The target is an antitoxin Xre/MbcA/ParS-like toxin-binding domain-containing protein from Actinomycetota.

Target sequence: MTNTTLDEVDISVRAFEGELRAQLALYGSLADDPESVGRRAARAATAGLAWAADVGPFYDTSGAQAALDGVSKQAVSQRVTAGRLLALRLTPDRSGRERLVYPAWQFAPTVLRNLPRLLAAARYDPDRAVSGWTIAAWLTTADPALAGSTPLELLRADHVEPLLHIAADVAASLGSDERASLRTPLSASA

Starting minibinder: MSEEKKKLLEEFEILDEEFADLDGLDAELFRALLRAFKRSTSENADRFFEVMLVRLVPRLSAELR

In silico complex, binder last:
Amino acid sequence: MTNTTLDEVDISVRAFEGELRAQLALYGSLADDPESVGRRAARAATAGLAWAADVGPFYDTSGAQAALDGVSKQAVSQRVTAGRLLALRLTPDRSGRERLVYPAWQFAPTVLRNLPRLLAAARYDPDRAVSGWTIAAWLTTADPALAGSTPLELLRADHVEPLLHIAADVAASLGSDERASLRTPLSASA
Amino acid sequence: MSEEKKKLLEEFEILDEEFADLDGLDAELFRALLRAFKRSTSENADRFFEVMLVRLVPRLSAELR
Repeated sequence: MTNTTLDEVDISVRAFEGELRAQLALYGSLADDPESVGRRAARAATAGLAWAADVGPFYDTSGAQAALDGVSKQAVSQRVTAGRLLALRLTPDRSGRERLVYPAWQFAPTVLRNLPRLLAAARYDPDRAVSGWTIAAWLTTADPALAGSTPLELLRADHVEPLLHIAADVAASLGSDERASLRTPLSASA
Repeated sequence: MSEEKKKLLEEFEILDEEFADLDGLDAELFRALLRAFKRSTSENADRFFEVMLVRLVPRLSAELR
């Protein structure tokens, strides 16, 4: 490892230590060996960096509001529910609250305009983290069938048509949300 | 199914057992994408599923240590 920014590590470690002490004051002692807990926490902290390098950078909800010319938080949520915006679900925090991030690249006009057709073909399910992350990963992965381009590069070039059948194939292999099927009468669909 | 895909699936199934107790996004992605890879009859989708599964292995292996 070439030089890690020591200031970043020091700041993060100090914040982590404070939070860990606060939580242990509430709930007692660590369940596992402290060294193992520390190593797993450090690896978990860098997991977002790996995805940020591949599918980021990300906006939070405020950034998404600003990128859409200052729409309300509810308007952002309605776009996600309608399949017009791609939201990625992060692992819930300790309170169980789900956190959402938004790939910044989707707000380029040609990407945003073509996204609803693409998300529909991909059968995007905004309630499942696997759905959004798989689509974001696919969009940012170089594909030999696209001459080494990523699907995102084609969207930037306003060229969605070649992507629709690939998106559908990926979606067909992932299958339907079984939770939704179990709670409501199954619609006949292929 | 090609012999190459069969071999990859055998290797990924062993890893799936090793990762069985892991939680979080990477573990959820690995399990869902492995199931999708087994189901898939699309070469285009297969290339993507393989790339993702290969990418996830070192991340999940690091979580075991």

All structures and outcomes here are computed predictions, not measurements, and may not reflect real binding.

## Trial 1: positions 32 and 55

With binder mutations Ala32 to Leu and Arg55 to Tyr, predicted binding comes out far weaker than for the starting design, which remains the incumbent. Ala32 rests against target Val130, while Arg55 forms a salt bridge with target Asp54 and a hydrogen bond to target Thr141. Crowding or lost charge could be responsible, but the variant cannot be placed reliably.

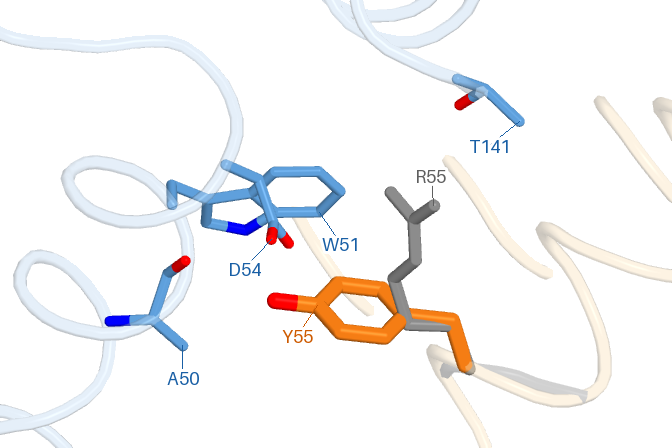
Arg55 to Tyr overlaid on the incumbent's pose near target Asp54 and Thr141, with the old side chain gray, the new orange and target residues blue. The close-ups each come from a single predicted structure, whose polar contacts are dashed; the text follows the consensus of the predictions, so the two can differ.

## Trial 2: positions 29 and 63

Leu29 to Glu with Glu63 to Gln, set against the incumbent, leaves a large predicted advantage to the incumbent. Leu29 nestles among target Trp51, Val130 and Trp133, whereas Glu63 is peripheral. No dependable complex emerges, plausibly because burying a carboxylate in that hydrophobic patch is costly.

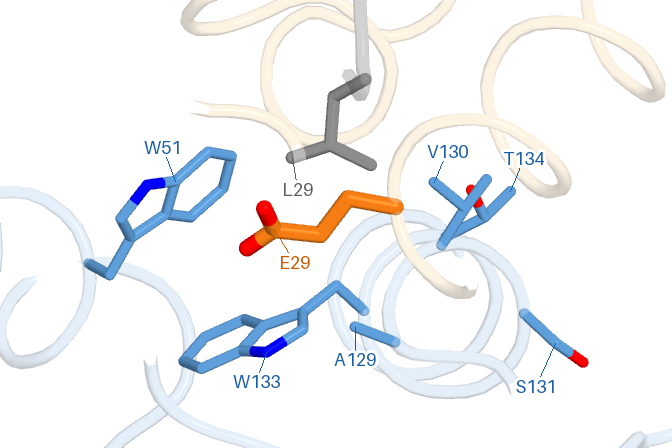
Leu29 to Glu overlaid on the incumbent's pose near target Trp51, Val130 and Trp133.

## Trial 3: positions 25 and 47

Compared with the incumbent, Leu25 to Phe with Arg47 to Asn is predicted to bind far more weakly. Phe25 keeps leucine's contact with target Trp133 and adds target Trp51, but Asn47 forfeits a salt bridge to target Asp143. Binder Leu29, Ala32 and Phe48 also lose some packing, so the losses may outweigh the local gain.

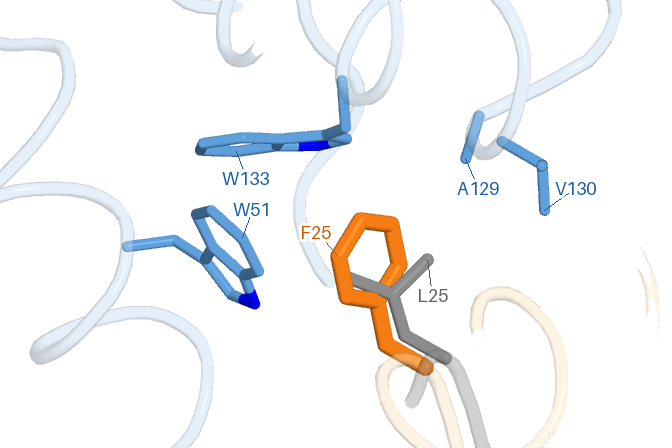
Leu25 to Phe beside target Trp51 and Trp133.

## Trial 4: positions 48 and 65

The binder is altered by Phe48 to Trp and Arg65 to Gln, and its modelled grip loosens greatly. Trp48 retains phenylalanine's contacts with target Thr134 and Trp138 but loses target Ala137, Thr141 and Val170, suggesting that the larger ring fits poorly. Position 65 also loses its backbone hydrogen bond to target Arg43.

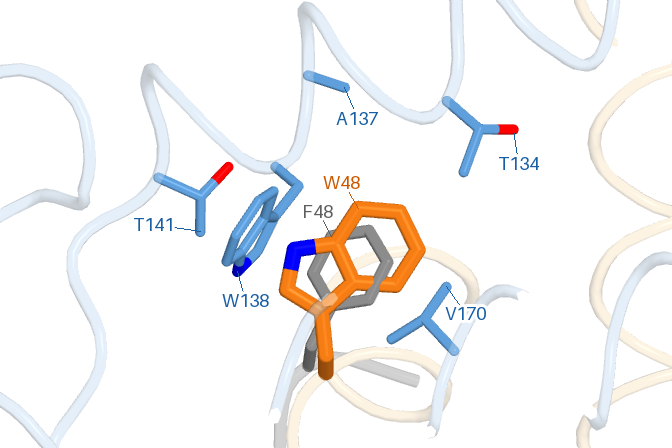
Phe48 to Trp among target Thr134, Ala137, Trp138 and Thr141.

## Trial 5: positions 39 and 63

Between the incumbent and the variant carrying Arg39 to Ala and Glu63 to Asn, the better predicted binder is the incumbent, by far. Both positions only graze the target, before and after. Binder Ala62 loses a backbone hydrogen bond to target Arg43, but the contacts hardly explain so large a decline.

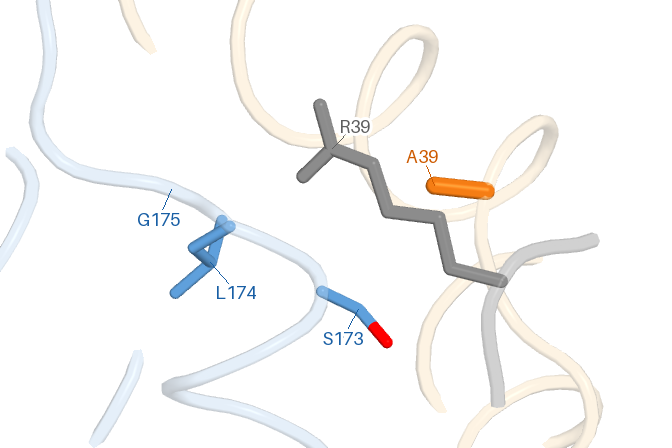
Arg39 to Ala near target Ser173 and Leu174.

## Trial 6: positions 45 and 51

The variant with Ala45 to Val and Val51 to Lys shows better predicted binding and becomes the incumbent. Val45 puts more nonpolar surface against alanine's partners, target Asp169 and Val170. Lys51 trades packing against target Thr141 for a hydrogen bond to the backbone of target Ala142. Either mutation may compensate for contacts lost elsewhere, including the salt bridge between binder Arg47 and target Asp143.

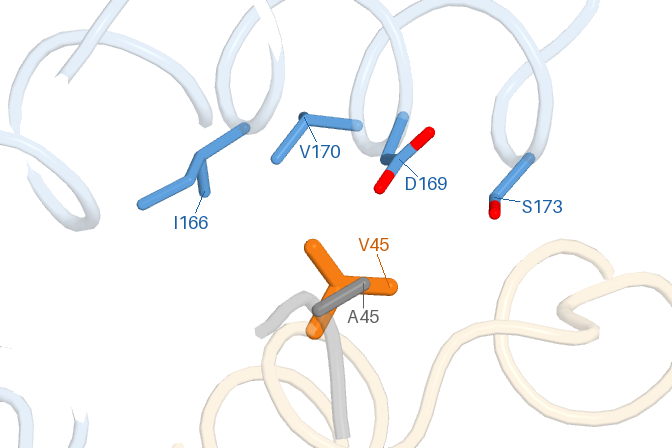
Ala45 to Val beside target Asp169 and Val170.

## Trial 7: positions 39 and 45

With Arg39 to Met and Val45 to Ile, computed binding comes out far weaker than for the incumbent. There, Arg39 donates a hydrogen bond to the backbone of target Leu174, which methionine's side chain cannot do. Ile45 keeps contact with target Asp169 but loses target Val170, perhaps because it is too large for the site.

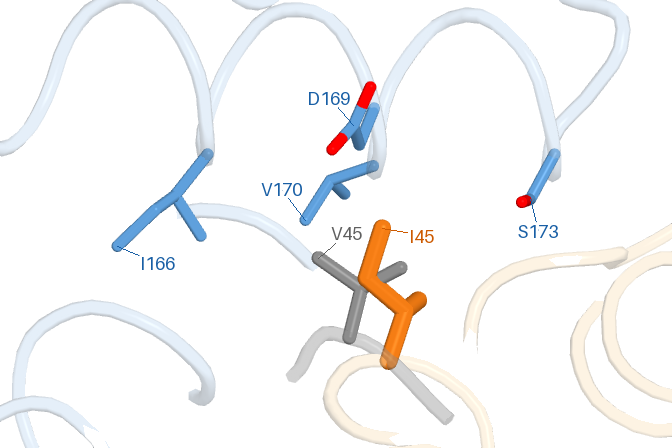
Val45 to Ile beside target Asp169 and Val170.

## Trial 8: positions 16 and 55

Weighing Asp16 to Lys with Arg55 to Gln against the incumbent gives the predicted advantage to the incumbent. Neither residue at position 16 steadily touches the target. Neutral Gln55, the likelier cause, gives up the salt bridge to target Asp54. Binder Asp26 also loses its hydrogen bond to target Trp51.

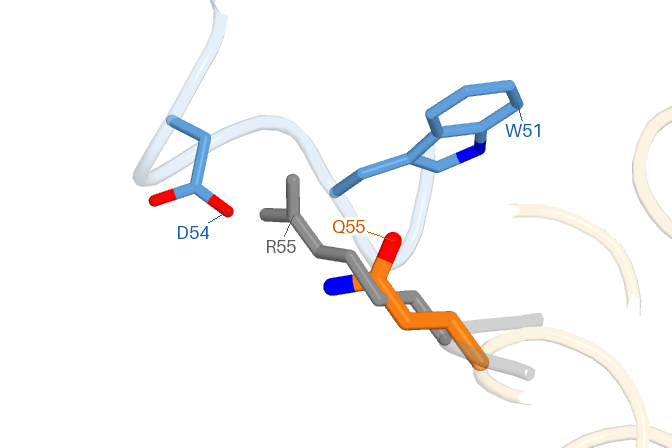
Arg55 to Gln near target Trp51 and Asp54.

## Trial 9: positions 36 and 42

Relative to the incumbent, Ala36 to Leu with Ser42 to Ala is expected to bind much more weakly. Ala36 lies against target Ser173 and Leu174, and Ser42, in a binder loop, meets target Asp169. Leucine may crowd a close approach, or alanine may disturb the loop, but the variant's placement is too uncertain to tell.

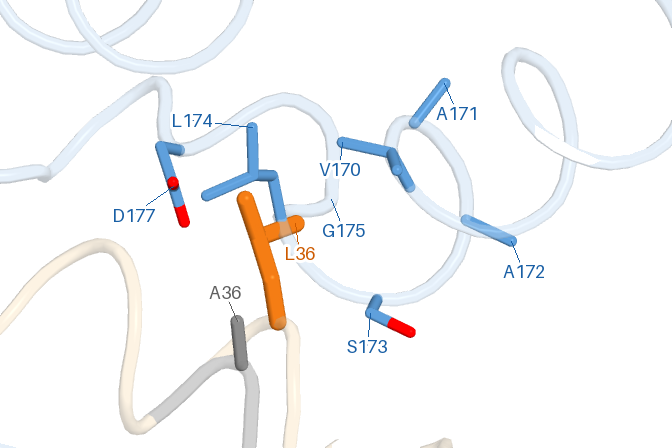
Ala36 to Leu overlaid on the incumbent's pose near target Ser173 and Leu174.

## Trial 10: positions 48 and 62

The binder takes on Phe48 to Glu and Ala62 to Gln, and its predicted hold slackens sharply. No convincing bound arrangement is found. Ala62 has no steady target contact in the incumbent, so suspicion falls on Glu48, which puts a charge where a ring covered target Thr134, Ala137, Trp138 and Thr141.

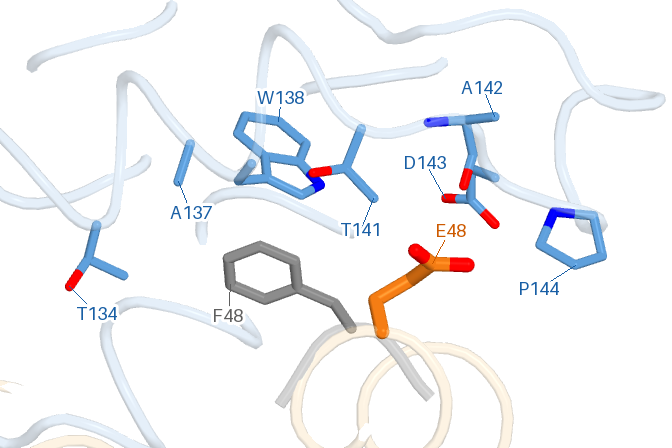
Phe48 to Glu overlaid on the incumbent's pose near target Ala137 and Trp138.

## Trial 11: positions 35 and 39

Of the incumbent and the variant with Arg35 to Ile and Arg39 to Phe, the incumbent is predicted to be much the better binder. Position 35, previously without a steady partner, now touches target Asp177. Phe39 meets target Ser176 but loses the hydrogen bond to the backbone of target Leu174. Nonpolar groups against polar residues may be poor compensation.

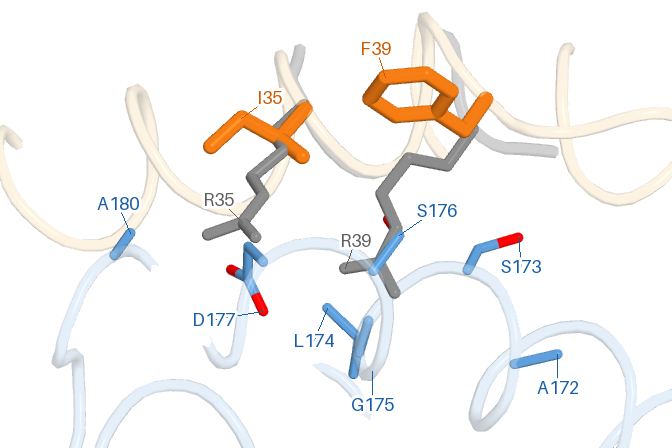
Arg35 to Ile and Arg39 to Phe near target Leu174, Ser176 and Asp177.

## Trial 12: positions 29 and 59

The variant with Leu29 to Asp and Arg59 to Met shows far poorer predicted binding. As with Glu29, an acid replaces the leucine facing target Trp51, Val130 and Trp133, and no reliable complex results. The repetition suggests that this patch disfavors negative charge, although replacing Arg59, which touches target Ala50, may contribute.

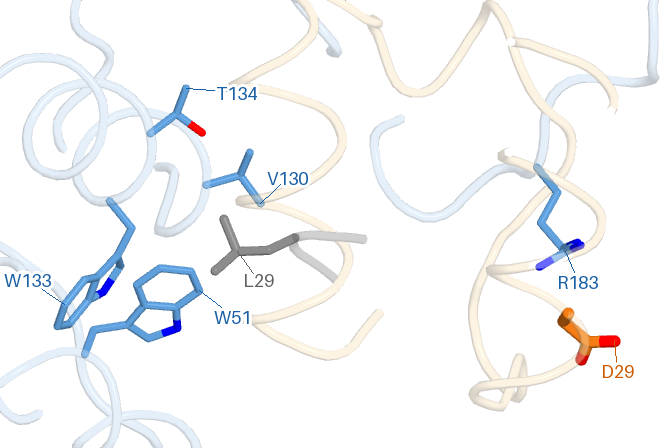
Leu29 to Asp overlaid on the incumbent's pose near target Trp51, Val130 and Trp133.

## Trial 13: positions 26 and 55

With Asp26 to Arg and Arg55 to Lys, modelled binding comes out far weaker than for the incumbent. Arg26 touches target Trp51 but lacks aspartate's hydrogen bond to it. Lys55 preserves the salt bridge to target Asp54, though with less packing, so the charge reversal at position 26 seems the likelier cause.

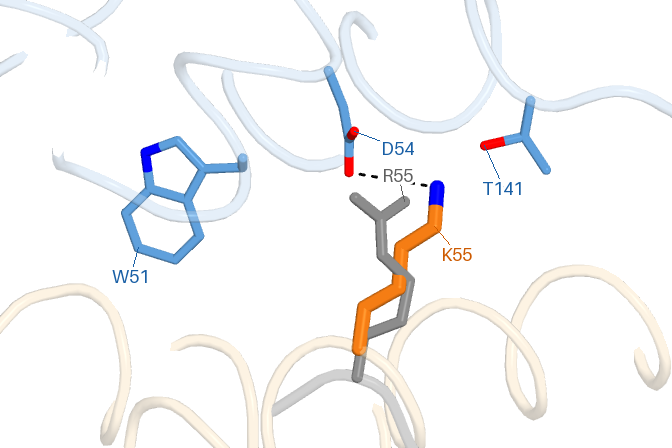
Arg55 to Lys near target Trp51, Asp54 and Thr141.

## Trial 14: positions 26 and 36

When Asp26 to Phe with Ala36 to Asn is compared with the incumbent, the predicted advantage goes heavily to the incumbent. Phenylalanine cannot reproduce the hydrogen bond to target Trp51, and asparagine adds polar bulk near target Ser173 and Leu174. Both explanations are tentative, since the variant has no trustworthy pose.

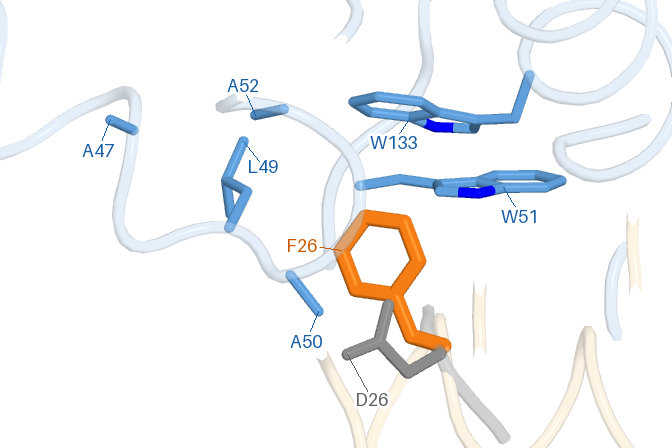
Asp26 to Phe near target Trp51 and Trp133.

## Trial 15: positions 44 and 55

Against the incumbent, Asn44 to Tyr with Arg55 to Lys is predicted to bind more strongly, and both mutations are kept. Asn44 only brushes target Asp143 and Ala145. Tyr44 packs against both and against target Trp138, Leu146 and Ile166, also hydrogen-bonding to that tryptophan. Binder Arg47 regains its salt bridge to target Asp143. Lys55 simply maintains the pairing with target Asp54, so tyrosine plausibly drives the gain, though it is not tested alone.

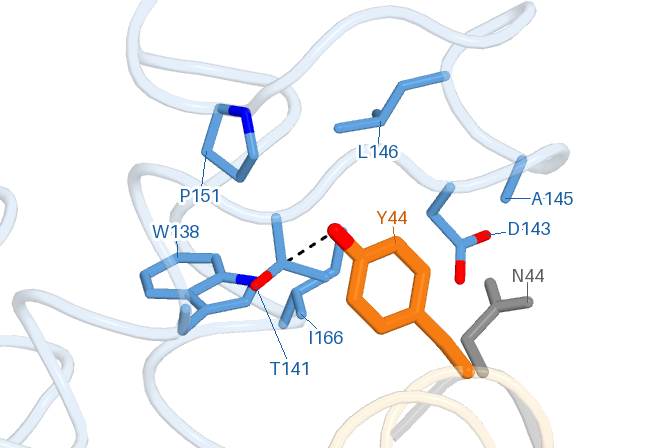
Asn44 to Tyr among target Trp138, Asp143, Leu146 and Ile166.

## Trial 16: positions 40 and 55

The binder is altered by Ser40 to Gln and Lys55 to Arg, and its computed grip is greatly loosened. The variant cannot be positioned with confidence. Arginine pairs with target Asp54 in earlier incumbents, as lysine does here, which casts suspicion on Gln40. Yet Ser40 only skims target Ser173, so the contacts leave the result unexplained.

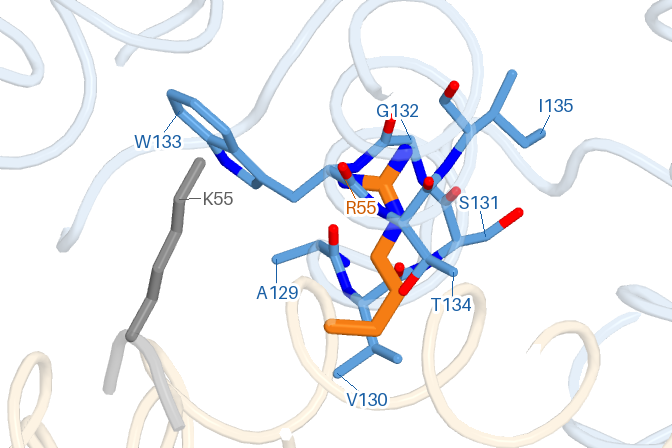
Lys55 to Arg overlaid on the incumbent's pose, with target Val130, Trp133 and Thr134 drawn.

## The resulting design

The best design comes from trial 15 and carries Asn44 to Tyr, Ala45 to Val, Val51 to Lys and Arg55 to Lys. It is predicted to bind far better than the start, and its interface is modelled with confidence.

Final sequence: MSEEKKKLLEEFEILDEEFADLDGLDAELFRALLRAFKRSTSEYVDRFFEKMLVKLVPRLSAELR

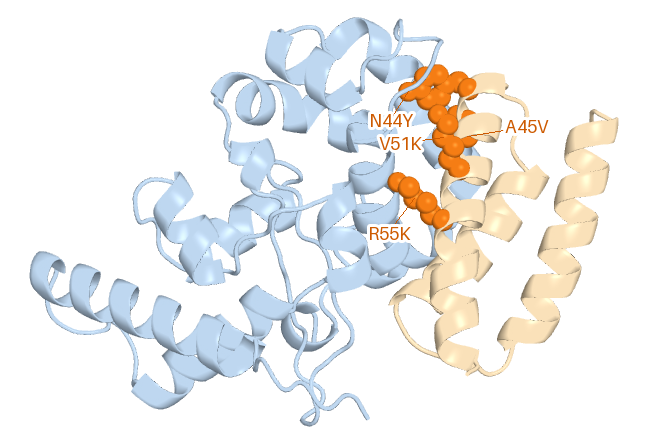
The final complex, with the target pale blue, the binder pale orange and side chains that differ from the start as orange spheres.

The predictions favor a hydrophobic center, with binder Leu29 against target Trp51, Val130 and Trp133, and binder Phe48 against target Thr134, Ala137, Trp138 and Thr141. Nearby, they favor a hydrogen-bonding aromatic at binder position 44, valine at 45 and small side chains at 32 and 36.

The favored polar links join binder Asp26 to target Trp51, binder Arg39 and Lys51 to the target backbone, and positive side chains at binder positions 47 and 55 to target Asp143 and Asp54, respectively.

Because the mutations come in pairs, each individual preference is an inference. With that caution, the predictions argue against acids in the hydrophobic center, extra bulk where packing is already close, and giving up hydrogen bonds or salt bridges merely to touch more surface.